Sixteen mutations and combinations

Designing a minibinder against an HTH gntR-type domain-containing protein

The target was an HTH gntR-type domain-containing protein from Alphaproteobacteria.

Target sequence: MSRVADILGSLALPPYDPTPLYLRLQEQIKSAIDAGKLKPLEALPGERDIAESFNVSRVTVRKAISGLVEQGLLTQRQGSGTFVAVPPQRVEQPLSRLTSFTEDMRLRGLEASVVWLGRTVSLASPQEAMRLSLSPNDTVARLRRLRFANKVPMAIECATVPTRFLPDPTVVEASLYDVLEARGCLPVRALQRLHAANLNTEDAGMLEVAPGAAALAIDRLSYLENGTPVEFTQSFYRGDAYDFVAELNLRRE

Starting binder sequence: SIHVIDLELDGLRVRVTFDPDESEAIVEITTPDGGSRLEDDAPLNFIAAEAVIIAKRIAEAEDQ

Every structure and binding outcome here was predicted by computer, with no measured affinity behind it.

The first variant carried L38F. In the starting design, our baseline, this loop leucine rested against the target's Y177, P187, V188 and R189. The result was a large predicted loss. The model could not place the binder reliably, so there were no new contacts to inspect. Perhaps the loop, in this sequence, could not adjust to a rigid ring.

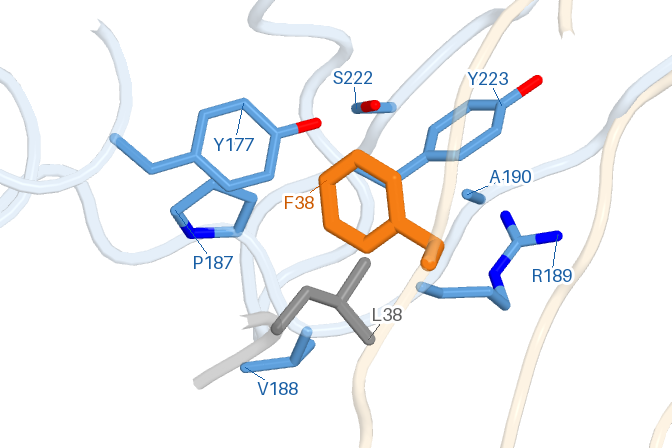
L38F overlaid on the earlier pose near target Y177 and P187 to A190, with the old side chain gray, the new one orange and target residues blue. Only one of the repeated predictions is pictured each time, with dashes for its possible hydrogen bonds; the description keeps to bonds found in a majority of the models.

D40F changed a nearby loop aspartate that lay against target S175 and hydrogen-bonded to it. The calculation strongly disfavored it, and no dependable pose emerged. A phenyl ring cannot make that hydrogen bond, which may have mattered.

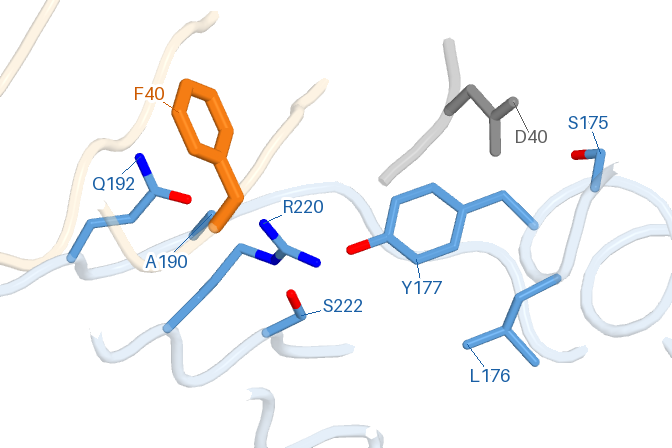
D40F overlaid on the earlier pose, near target S175, L176 and Y177.

Next, L38F was combined with A49T and E50R in the binder's helix. L38 sat in its patch around target Y177, while A49 touched target F244 and E50 touched target L98. This variant scored far below the baseline and had no trustworthy pose. Since L38F had done likewise alone, we learned little about the helix mutations.

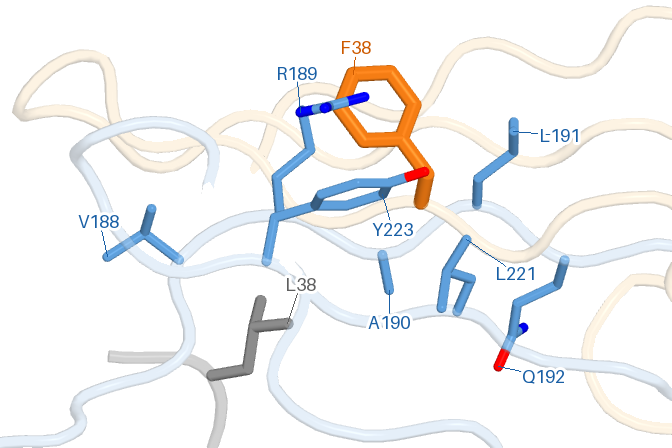
L38F from the triple variant, overlaid on the earlier pose near target V188 to Q192.

L44Q, N45H and I54W all fell in the helix. Binder L44 leaned on target Y177 and R220, with a backbone hydrogen bond involving target Q192. N45 touched target I218 and Y237 and hydrogen-bonded to R220, S235 and Y237, while I54 only grazed target Q93. By the model, the variant was much less likely to bind. Its placement was uncertain. Disturbing the leucine's packing or the asparagine's polar network could explain this, but no mutation was isolated.

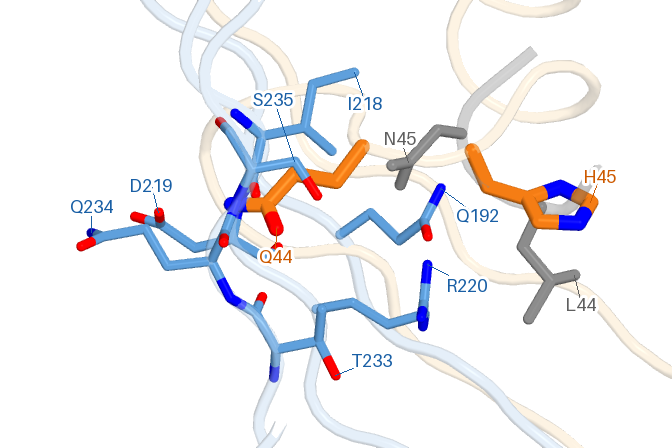
L44Q and N45H overlaid on the earlier pose, near target Q192, I218, R220 and S235.

D40T returned to the aspartate bonded to target S175. It brought a large predicted loss, again without a reliable pose. Threonine is small and can hydrogen-bond, so bulk alone seemed a poor explanation for the results here. Aspartate's charge or its influence on loop shape may have been needed.

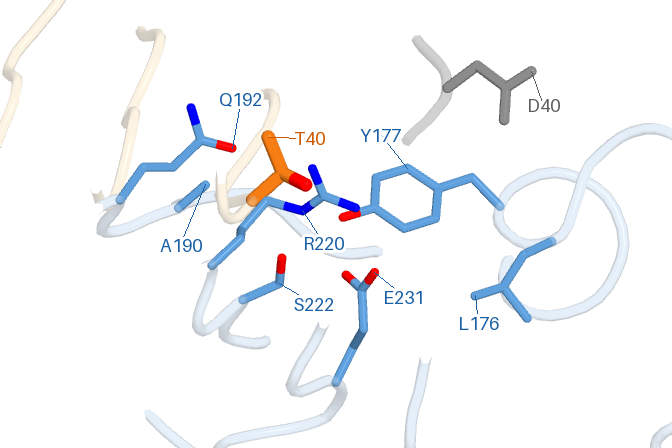
D40T overlaid on the earlier pose, near target L176, Y177 and R220.

E28M replaced a glutamate in the binder's third strand that lay on target R189 and L191 and formed a salt bridge with the arginine. It scored level with the baseline. Methionine kept both neighbors and reached target Q71. Elsewhere, binder R37 gained a hydrogen bond to the target's Y177 backbone, and binder D41 a salt bridge with target R220. These contacts may have offset the missing charge pair. The mutation was not kept.

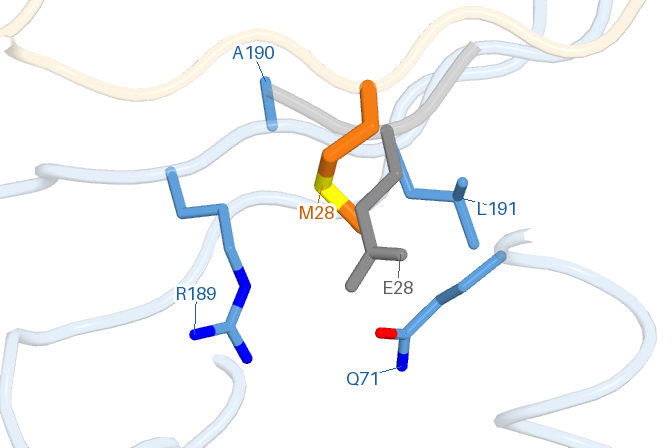
E28M beside target Q71, R189 and L191.

D40S, D41A and F46Y came together. Binder D40 held target S175, and F46 brushed target T99. D41, at the start of the helix, had a salt bridge with target R145 and a backbone hydrogen bond to R220, but also lay near the like-charged E157 and E231. The combination was heavily disfavored by the calculation and could not be placed with confidence. Losing D40 was a plausible cause, given the single mutations there.

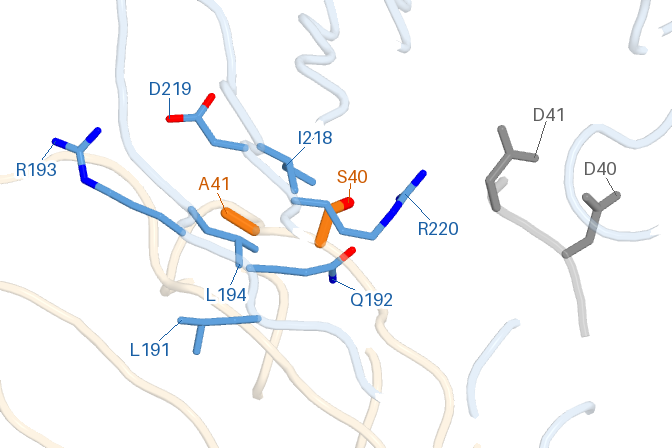
D40S and D41A overlaid on the earlier pose, near target Q192, I218 and R220.

L38Y put tyrosine in place of the leucine against target Y177 and P187 to R189. It scored far below the baseline, with no settled pose. As with phenylalanine, the starting sequence apparently accommodated a ring here poorly.

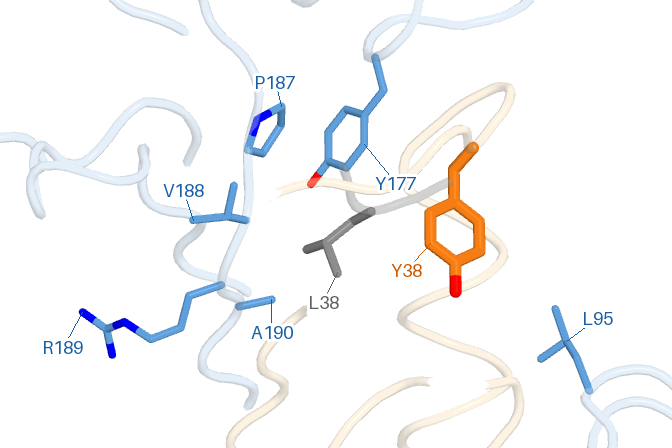
L38Y overlaid on the earlier pose, near target Y177, P187, V188 and R189.

Another variant combined G35E, D41S and K56R. The binder's loop residue G35 had no persistent contact, D41 paired with target R145, and the helix residue K56 hydrogen-bonded to the backbone of target L248. The model judged binding much less likely and offered no reliable complex. Replacing glycine might have strained the loop, or the salt bridge might have been missed; the two could not be separated.

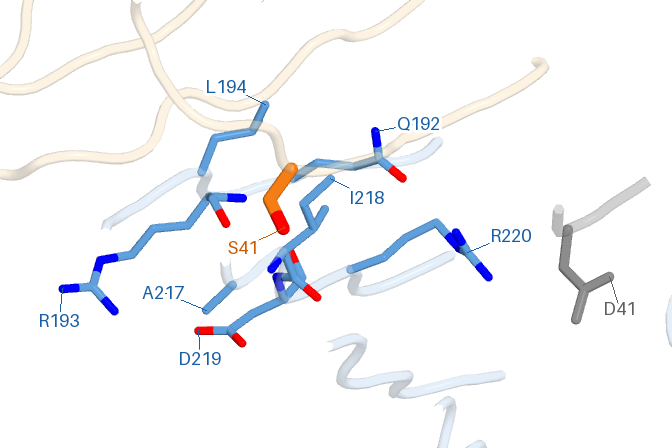
D41S overlaid on the earlier pose, near target Q192, I218 and R220.

K56R then appeared with E8S and A25L. All three original residues made hydrogen bonds to the target's backbone: K56 to L248, and the strand residues E8 to V91 and Q93 and A25 to L194, through their own backbones. Predicted binding was essentially unchanged. L25 kept its bond, as main-chain pairing can with a different side chain. S8 and R56 only skimmed their former partners, and binder I53 left target L248, suggesting these contacts were dispensable. The baseline stood.

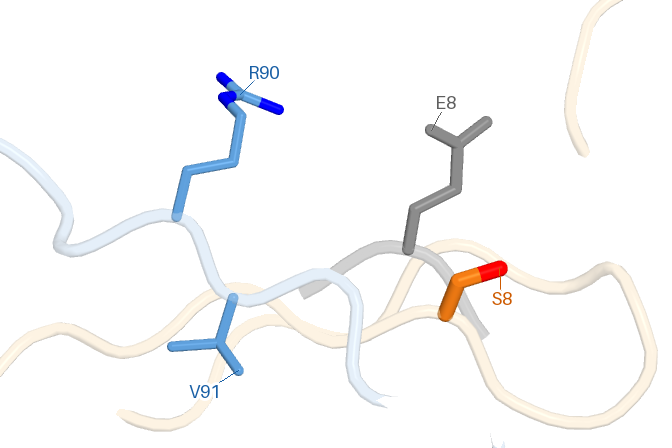
E8S beside target R90 and V91.

D6W, E24L and I54H touched three separate regions. Binder D6, in the first strand, lay on target P88 and paired with the Q89 backbone. The loop residue E24 touched target H195 and formed a salt bridge with R193, and I54 grazed target Q93. The calculation neither favored nor disfavored the set, and it was dropped. W6 now lay on target R90, L24 on R193 and H54 on L95, while binder L7 lost target V91. New packing may have balanced the lost interactions.

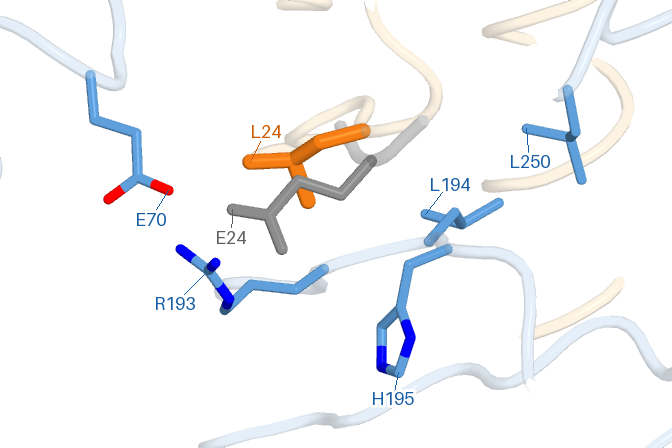
E24L near target R193, L194 and H195.

In the variant with I5L, R57Q and E62L, the original strand residue I5 had brushed target Q89. In the binder's helix, R57 had formed a salt bridge with target E247, and E62 a hydrogen bond with Q89. The variant scored about the same as the baseline and was not adopted. Q57 made no lasting contact, and both leucines only grazed Q89. Those polar bonds probably contributed little, as is common where water competes for them.

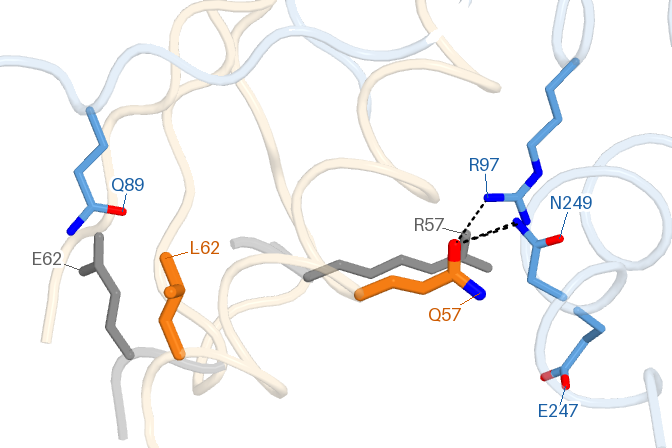
R57Q and E62L, with target Q89, R97, E247 and N249.

P43H replaced a proline early in the binder's helix that had no stable contact with the target. It gave a large predicted gain and became the baseline. Histidine lay against target L98, T99 and S100 and hydrogen-bonded to the T99 backbone. Binder F46 gained contact with target D104, while binder E24 lost H195. A polar ring that could both pack and hydrogen-bond seemed to suit this target loop, though removing proline's backbone constraint may also have helped.

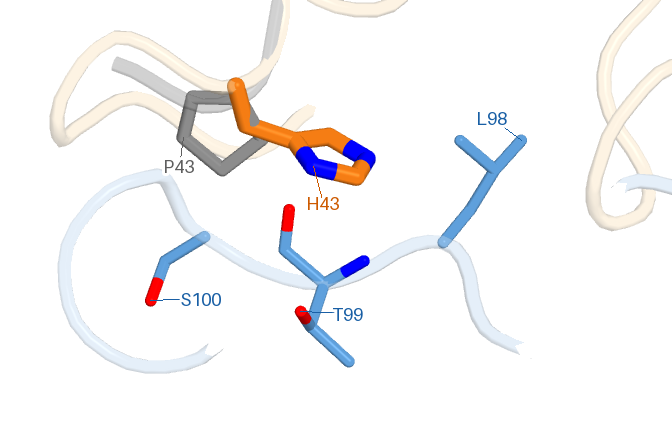
P43H beside target L98, T99 and S100.

On that baseline came N45W, I47G and E50I. Binder N45 had its hydrogen bonds to target R220, S235 and Y237, I47 touched target L98, and E50 now touched target L95. The variant scored far lower, and its pose was unresolved. Tryptophan could have disrupted the polar network, and glycine could have weakened both helix and packing. Neither could be blamed alone.

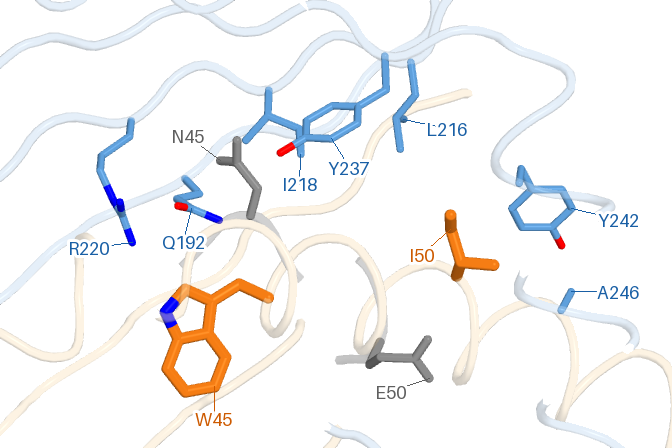
N45W and E50I overlaid on the earlier pose, near target I218, R220, Y237 and Y242.

H3R changed a residue in the binder's first strand with no regular target contact. There was no appreciable predicted gain or loss. Arginine found no partner either, which probably explained the result, and H3 stayed.

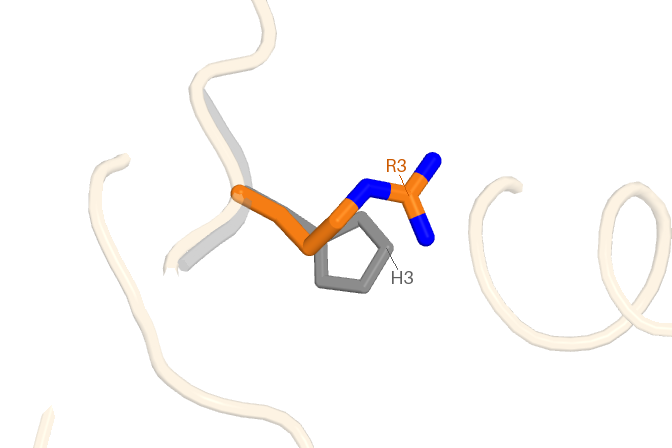
H3R with the old binder overlaid on the new pose, and no target residue close enough to be drawn.

S23P, L38F and D41G were also made on the P43H baseline. The binder's loop residue S23 skimmed target L194 and H195, and L38 occupied its usual patch. D41 by now had hydrogen bonds to target S100, T102 and the F101 backbone, plus a salt bridge with R147. The calculation favored this variant, and all three mutations were kept.

F38 retained the leucine's neighbors and added target A190, while P23 also brushed target A196. G41 gave up the aspartate's contacts and made a backbone hydrogen bond to target R220. Binder A42, F46 and A48 lost contact with target F101, D104 and Q192, respectively. So the L38F that was so costly alone was accepted here. Glycine's flexibility or the presence of H43 may have let the loop settle around the ring, but no single mutation could take the credit.

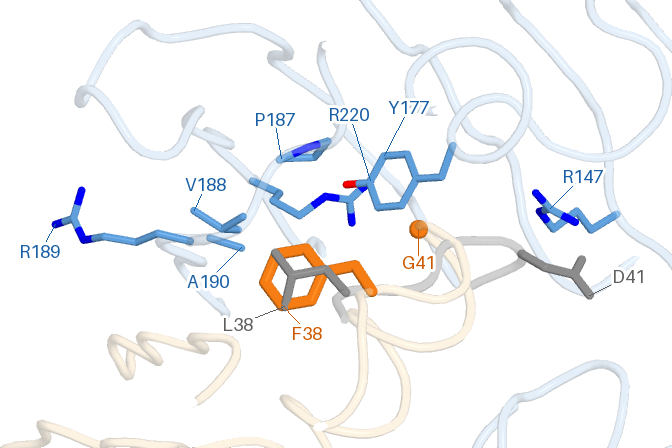
L38F and D41G, with target R147, Y177, P187 to A190 and R220.

That variant was the best overall. With S23P, L38F, D41G and P43H, it scored far above the starting design and had a confidently modelled interface.

Final binder sequence: SIHVIDLELDGLRVRVTFDPDEPEAIVEITTPDGGSRFEDGAHLNFIAAEAVIIAKRIAEAEDQ

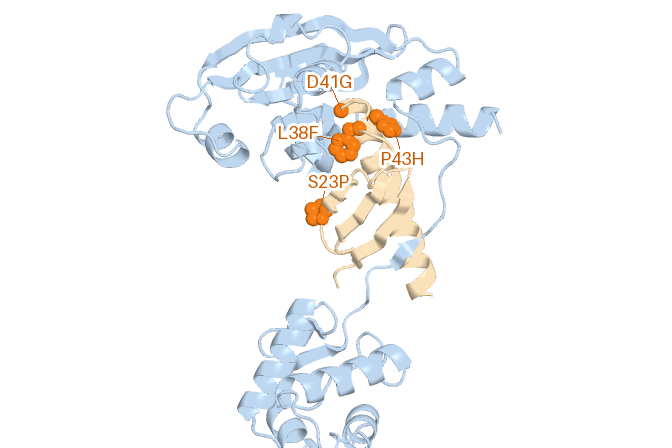
The final complex, with the target pale blue, the binder pale orange and side chains that differ from the start as orange spheres.

What did this target want? The predictions favored a binder whose A25, V27, I29 and T31 paired through their backbones with the target strand from V188 to L194. Beside that strand, binder L44 and a hydrophobic residue at 38 covered target Y177, with binder R37 pairing with target D178 and E181. Binder N45 supplied a compact amide for target R220, S235 and Y237, although it was only ever mutated in combination. Nonpolar side chains at binder positions 9, 46, 47 and 54 covered the target's L95 and L98 region. The clearest predicted gain came from histidine at binder position 43, against the target loop around S100.

The predictions argued against replacing binder D40, even though its S175 contact was not prominent in the final model, and against placing a ring at 38 in the otherwise unchanged starting sequence. They were largely indifferent to variants that removed the salt bridges of binder E24, E28 or R57. What they favored was keeping the strand pairing and central packing intact, engaging the target loop from position 43, and judging positions 38 and 41 together with their neighbors.